Side-chain swaps in a minibinder against a ChrR-like cupin

The target is a ChrR-like cupin domain-containing protein, possibly just one domain of it.

Target sequence: MSQLKTILAGLGLAAVTSLPVAAQDRFPDQMVRTPAENIPWQPLFPGVEAFALYGGLDQGVATAFIARTDPGQSMALPHTHSDGYWGFILAGNHQHWEMSEPDQGPILTAGSSWYQPADVPHADLCVGPEHCITLVVFEERADFIPVQ

Starting binder: SLEKILAQLEELKKEMEEAADKYVKDPDSEELEKELKELMEEFADVAKEGDPDNPKVKERVKAMQNALFEKVKKDPEAFKMYMHFIILLAELN

Structure prediction before any mutation:
């Protein structure tokens, strides 16, 4: 029982500084599963939470994330992205439209998908009454650019 | 104590709102950018001290995020600071 006094011999951290948020590994070495009730949602915009499966916003890398959007909320004001991307509806009633369209387009339900070209102003809405869950995939980089 | 933490977050929110108001009017100012970033770091540190999983702390963090978003959402240049804050908060978890 002489090990009770084992010193917390800390690792020498002399070369370690605060690191920026690293991009999540797109191809981890181990299987990963995340039950829906354990998703570590992080706030993204008012009424919108996100969880990156891989990559990260403004990291310059391929990124896939799921978003949970409150009923009556949108991810943001009209916006664009530097690259085109694909979205997929997992739950809820979602609308996605380009600002040039005369209305907000059809309601997209689970199983629906969309593609949005780069640099084209668009918006979205979670119609409700349920939360919307969407998968969003950027092949090369993810960013968010509000339109003035 | 938790009450002291919550009071600190409320005071920092007021300071950040004032700093953000100035920054939005001059987003090229390195001085104003530095001041706002330093307040963001202080806010994040206080939230970490108060436990970022505590519901009352989460409520204050969400209120700060919403307030900052509303101030910068229409200016792409200033919006960079909102993204900076979101990334900083993600590092706490």
């Amino acid at each position: 029982m002489s090990q009770l006094k084992t010193i917390l011999a800390g690792l020498g951290l002399a070369a370690v500084t605060s690191l920026p948020v690293a991009a999540q590994d797109r191809f981890p070495d181990q299987m990963v599963r995340t039950p829906a009730e354990n998703i570590p949602w992080q706030p993204l915009f008012p009424g919108v939470e996100a969880f990156a499966l891989y990559g990260g916003l403004d990291q310059g890398v391929a990124t896939a994330f799921i978003a949970r959007t409150d009923p009556g909320q949108s991810m943001a004001l009209p916006h664009t992205h530097s690259d085109g991307y694909w979205g997929f509806i997992l739950a809820g009633n979602h609308q996605h439209w380009e600002m040039s369209e005369p209305d907000q387009g059809p309601i997209l339900t689970a199983g629906s998908s969309w593609y949005q070209p780069a640099d084209v102003p668009h918006a979205d809405l979670c119609v409700g009454p349920e939360h919307c869950i969407t998968l969003v995939v950027f092949e090369e980089r993810a960013d968010f650019i509000p339109v003035q | 104590s938790l009450e002291k933490i919550l009071a600190q977050l409320e005071e920092l929110k007021k300071e950040m709102e004032e700093a953000a108001d100035k920054y939005v009017k001059d987003p090229d100012s390195e001085e104003l950018e530095k001041e706002l970033k330093e307040l963001m770091e202080e806010f994040a540190d206080v939230a970490k001290e108060g436990d970022p999983d505590n519901p009352k702390v989460k409520e204050r963090v969400k209120a700060m995020q919403n307030a900052l978003f509303e101030k910068v959402k229409k200016d792409p240049e200033a919006f960079k600071m909102y993204m900076h804050f979101i990334i900083l908060l993600a590092e706490l978890n």

All structures here were modeled, and every statement about binding is a prediction from those models, not a measurement.

Round 1 made the binder swaps I86R/E91D, and computed binding went down sharply. Both positions lay in helix 4, where I86 had grazed target P43 and L44, and E91 target P20 and V21. The variant could not be placed reliably. A charged arginine may have suited its nonpolar surroundings poorly, but neither swap was tested alone.

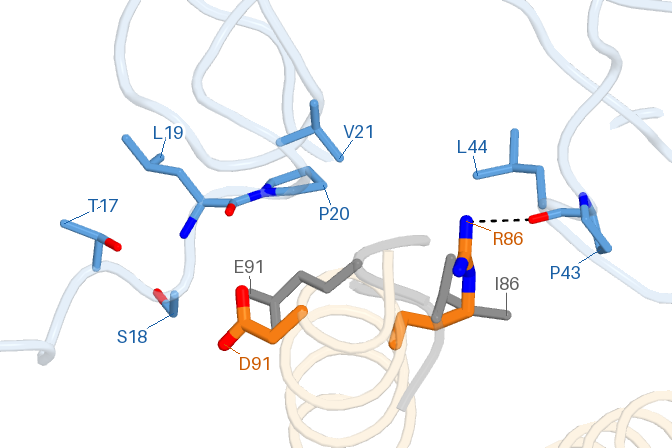
I86R/E91D near target P20, V21, P43 and L44, with old side chains gray, new ones orange and target residues blue. Throughout, dashed lines are the polar contacts of just the one model drawn; the text counts only contacts that most of the models share.

M83A/E91P, in round 2, was disfavored by the calculation and left the binding mode uncertain. M83 had rested against target F45 and L57, which alanine would struggle to reach. Proline may also have strained the end of helix 4.

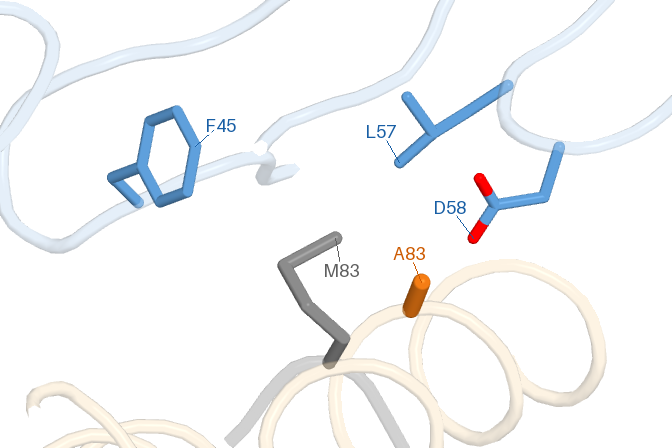
M83A beside target F45, L57 and D58.

In round 3, F69M/I86L was predicted to destabilize the complex greatly, and no dependable arrangement emerged. F69, in helix 3, had lain against target F45 and P46. Both swaps preserved hydrophobicity, so shape may have mattered, perhaps the flat ring at 69.

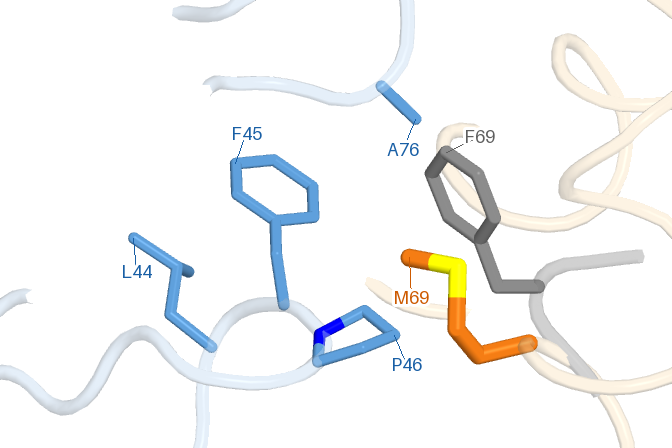
F69M beside target L44, F45 and P46.

Round 4 introduced M83L/I87N, and computed binding went up. The binder shifted, and L83 only brushed target L57, D58 and F144. Where I87 had skimmed target L57, N87 hydrogen-bonded to its backbone and leaned on target V21. An amide that satisfied a loop backbone plausibly outweighed the lighter packing at 83. This variant became the parent sequence.

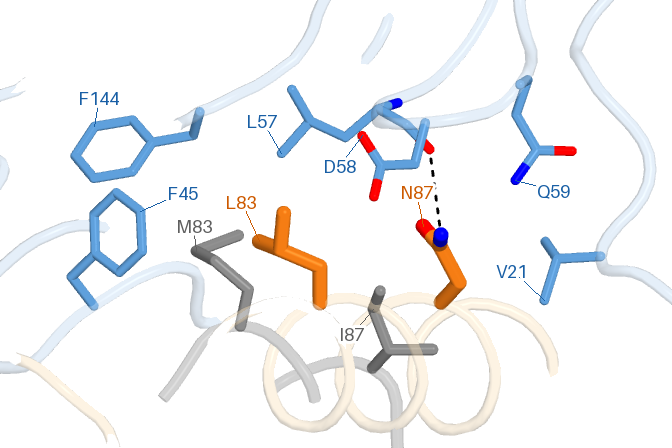
M83L/I87N among target V21, F45, L57, D58 and F144.

F79M/L89N followed in round 5 and was computed to be favorable. In helix 4, M79 retained the old ring's contacts with target F144 and P146 but gave up F45, while position 89 still just reached target Q42. The binder moved, bringing its K62 against target P43. Flexible methionine may have allowed better seating. Both swaps were carried forward.

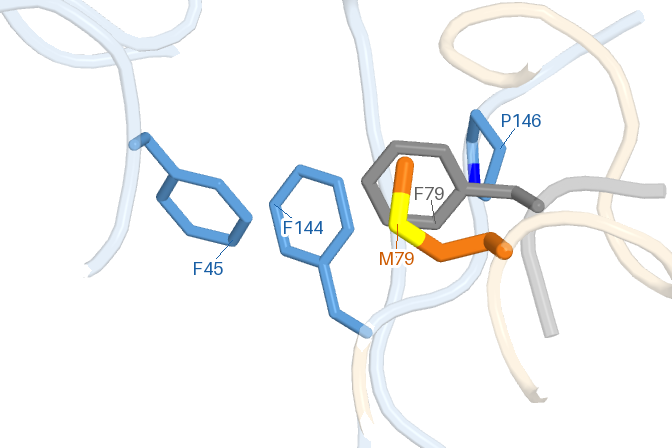
F79M beside target F45, F144 and P146.

The calculation disfavored F69Y/L88V/A90E in round 6. Y69 still covered target F45 and P46, and E90 gained packing against target Q42, but the shorter V88 drew back from target V21. Binder K62 also left target P43, and binder Q65 lost a hydrogen bond to that proline's backbone. These losses probably outweighed the gain.

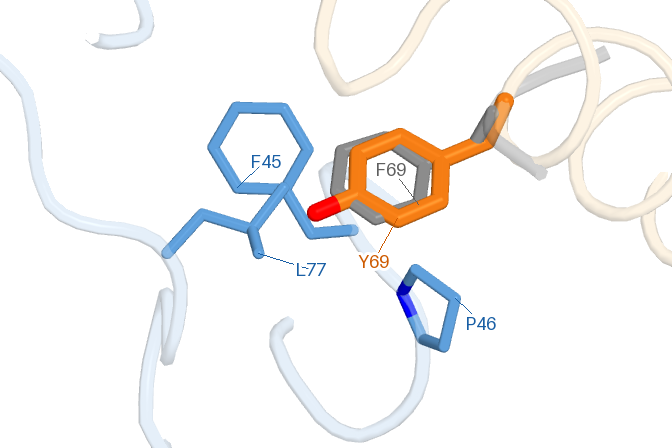
F69Y beside target F45, P46 and L77.

With F69Q/K73Q in round 7, computed binding went down steeply, and the binder's position became unclear. F69 had covered target F45 and P46, while K73, in the loop after helix 3, had lain along target L77. Glutamine likely replaced neither the ring nor lysine's long hydrocarbon stem well.

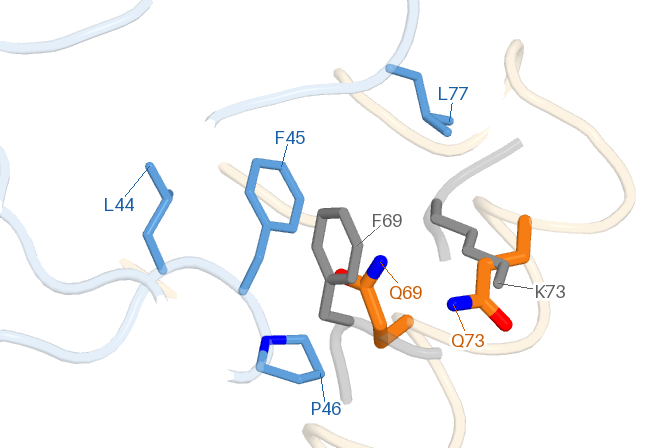
F69Q/K73Q near target F45, P46 and L77.

Round 8 tried E41N/K73L, which was computed to be highly unfavorable. Position 41, in helix 2, stayed at the fringe of target S18, but L73 lost target L77, suggesting that reach mattered more than hydrophobicity. The binder shifted and its M79 gained target F45, while K62 and the Q65 hydrogen bond parted from target P43, and P76 from target I145.

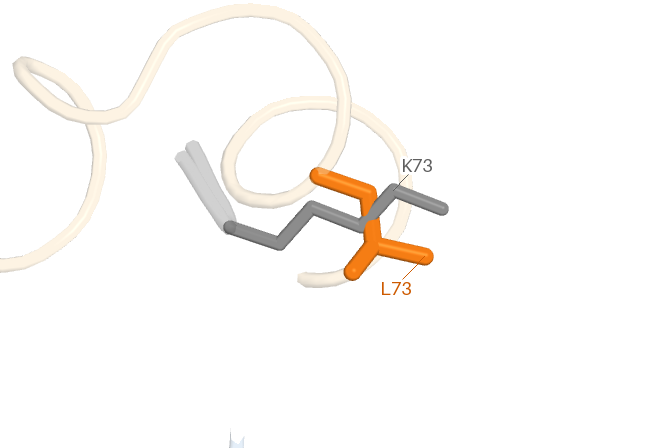
K73L, with the old binder laid onto the new pose and no target residue close enough to draw.

F69Y/Y82V, in round 9, was strongly disfavored by the calculation and yielded no trustworthy complex. Y82, in helix 4, had contacted target F45 and hydrogen-bonded to the backbone of target L44. Valine lacks both ring and hydroxyl. Since Y69 had kept its contacts in round 6, Y82V was the likelier cause.

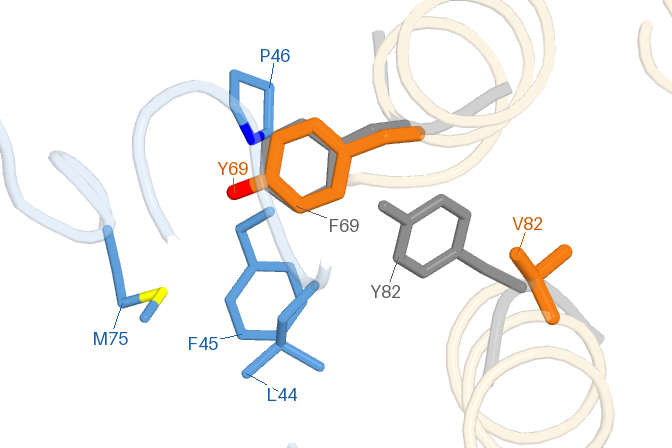
F69Y/Y82V near target L44, F45 and P46, with the variant laid onto the earlier pose.

In round 10, M79F/L83M/N87T was predicted to destabilize the complex severely. The restored F79 and M83 both reached target F45, but T87 lost the backbone hydrogen bond to target L57 and the packing on V21. As the binder moved, its P76, L88 and E91 lost contacts with target I145, V21 and A22, respectively. More packing on F45 apparently could not replace these loop contacts.

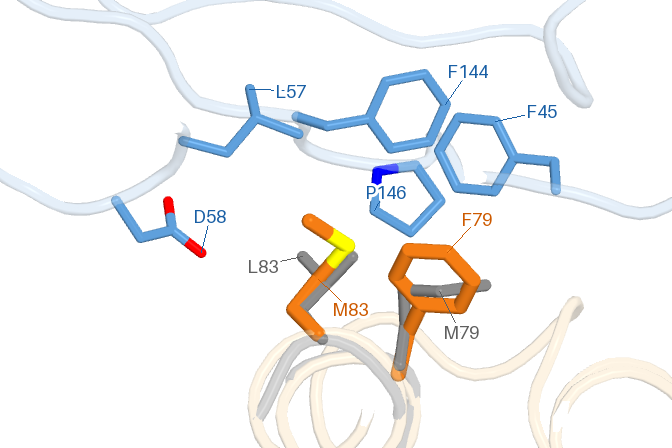
M79F/L83M near target F45, L57, D58, F144 and P146, with the old binder laid onto the new pose.

Round 11 combined K34F/M79H/L88I, and computed binding went far down, with no credible placement. K34, in helix 2, had made no lasting target contact. Polar histidine may have fitted poorly against target F144 and P146, and isoleucine may have altered the fit on target V21.

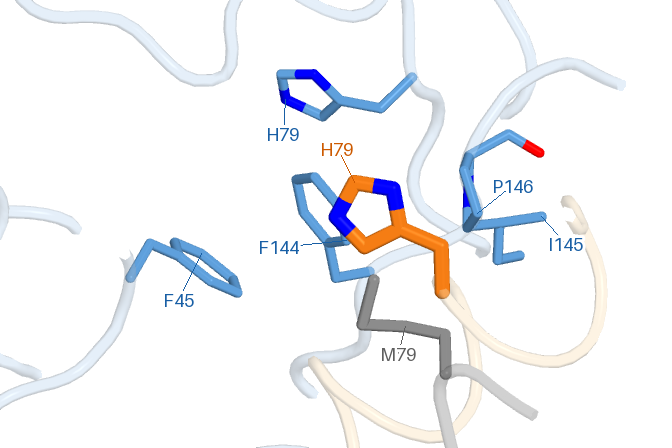
M79H near target F45, F144 and P146, with the variant laid onto the earlier pose.

K37R/N66P was computed to be unfavorable in round 12. Position 37 remained off the interface. N66 had sat against target P46, which the new proline hardly reached, and binder Q65 traded its backbone hydrogen bond to target P43 for packing. Proline probably distorted helix 3.

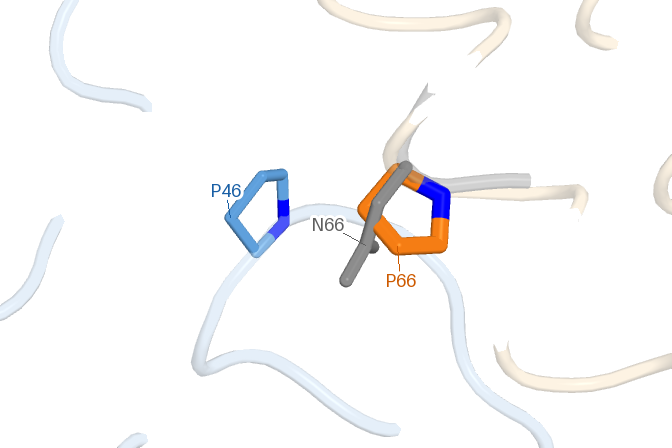
N66P beside target P46.

Round 13 brought N66D/I86A, which was predicted to stabilize the complex. D66, similar in shape to asparagine, stayed against target P46. A86 gave up target L44, but binder Y82 now packed there, and binder A90 met target Q42. Trimming position 86 may have let its neighbors settle closer, though the charge at 66 could also have contributed. This became the parent sequence.

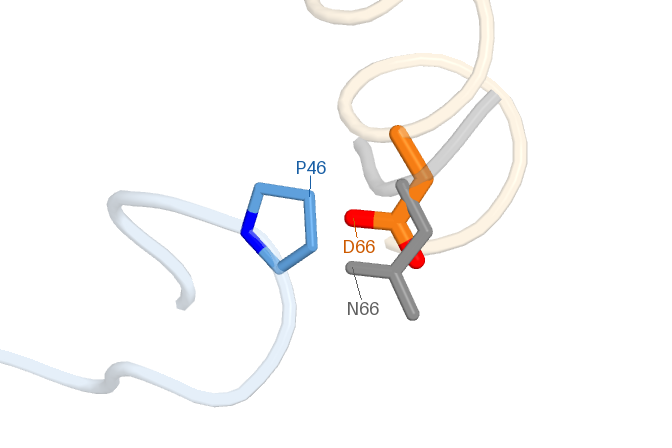
N66D beside target P46.

For L83Q/N89H in round 14, computed binding went down markedly, and the model could not settle on a placement. L83 had by then nestled against target F45, L57 and D58, whereas N89 only skirted target Q42. Burying a polar amide at 83 seemed the more probable cost.

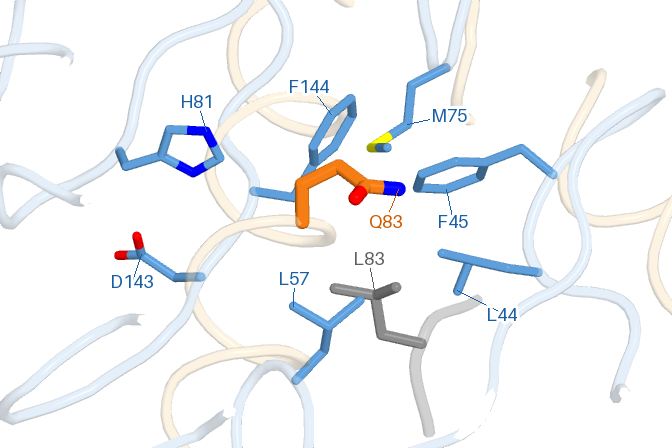
L83Q near target F45, L57, D143 and F144, with the variant laid onto the earlier pose.

The calculation heavily disfavored E70L/P76I in round 15, leaving the docking unresolved. E70 had only brushed target P46, but P76 had fitted against target I145 and P146. Proline may have both shaped the start of helix 4 and offered a compact packing surface.

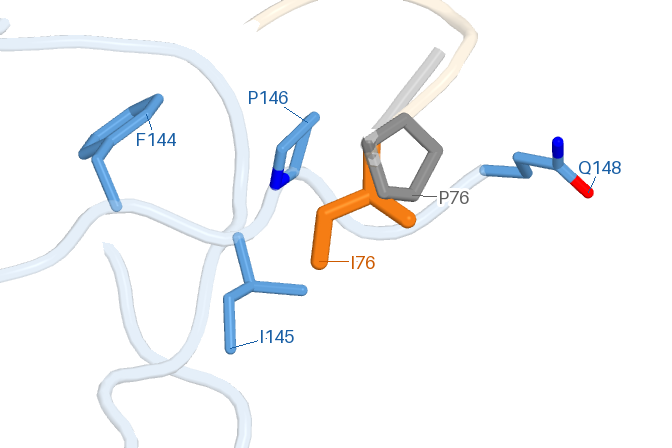
P76I near target I145, P146 and Q148, with the variant laid onto the earlier pose.

D45E/Q65S/N89L, in round 16, was favored by the calculation. Binder E45 stayed away from the target. S65 lost glutamine's hydrogen bond but remained against target P43, now joined by L89 and binder V61. The binder shifted: its L83 exchanged target F45 for D143 and F144, K62 loosened from P43, and A90 left Q42. A more nonpolar cradle around target P43 may explain the gain. All three swaps entered the parent sequence.

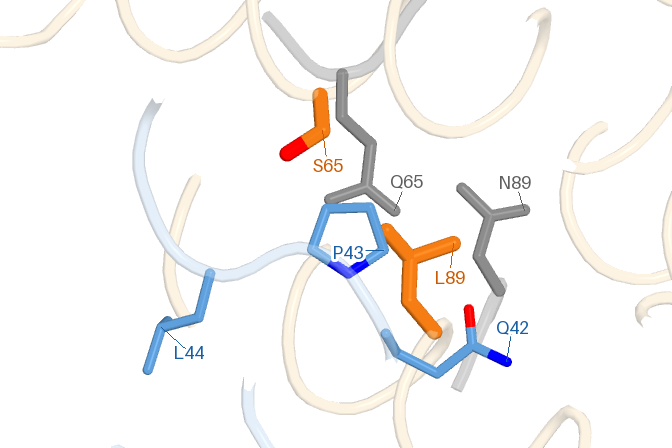
Q65S/N89L around target Q42, P43 and L44.

Round 17 tested K62V/L89R/L92F, which was predicted to destabilize the complex substantially and gave no reliable binding geometry. K62 had been only marginally near target P43, but L89 had pressed against it, and L92 against target Q42. Arginine's charge or phenylalanine's bulk could have disrupted this patch.

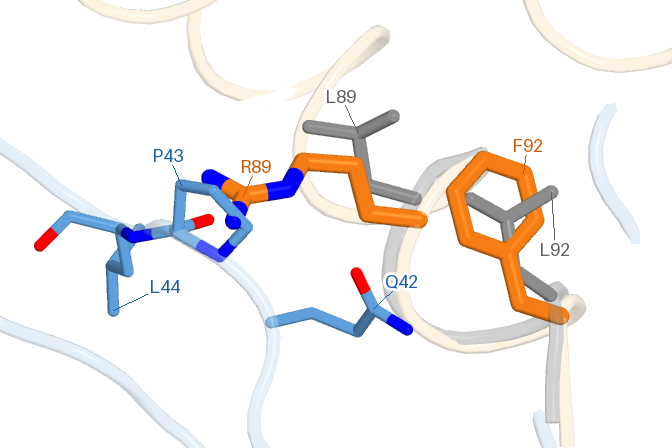
L89R/L92F near target Q42, P43 and L44, with the variant laid onto the earlier pose.

The best design was therefore that of round 16, with computed binding far above the start and a confidently modeled interface. It carried D45E/Q65S/N66D/F79M/M83L/I86A/I87N, with position 89 back at its original leucine.

Final binder: SLEKILAQLEELKKEMEEAADKYVKDPDSEELEKELKELMEEFAEVAKEGDPDNPKVKERVKAMSDALFEKVKKDPEAMKMYLHFANLLAELN

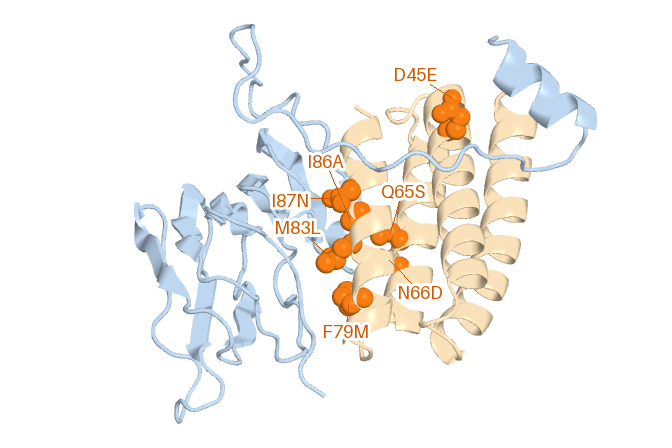
The final complex, with the target pale blue, the binder pale orange and side chains that differ from the start as orange spheres.

The predictions favor a largely nonpolar face over the target's Q42 to P46 stretch, secured by hydrogen bonds to the target backbone. On the binder, that means phenylalanine at 69 against target F45 and P46, and tyrosine at 82, which in the final model both contacted target F45 and hydrogen-bonded to its backbone. Binder V61, S65 and L89 surrounded target P43, with D66 against target P46 and a small alanine at 86.

Along the target's loops, the calculations favor binder P76 and M79 against target P146, L83 between target L57 and F144, and a long K73 reaching target L77. They also favor asparagine at 87 for the target L57 backbone, with L88 beside it on target V21.

Because swaps always came in groups, these preferences remain inferences. The predictions argue against removing the rings at 69, 76 or 82, shortening 73, 87 or 88, placing polar groups at 79 or 83, putting arginine at 86 or 89, and introducing proline within the contacting helices.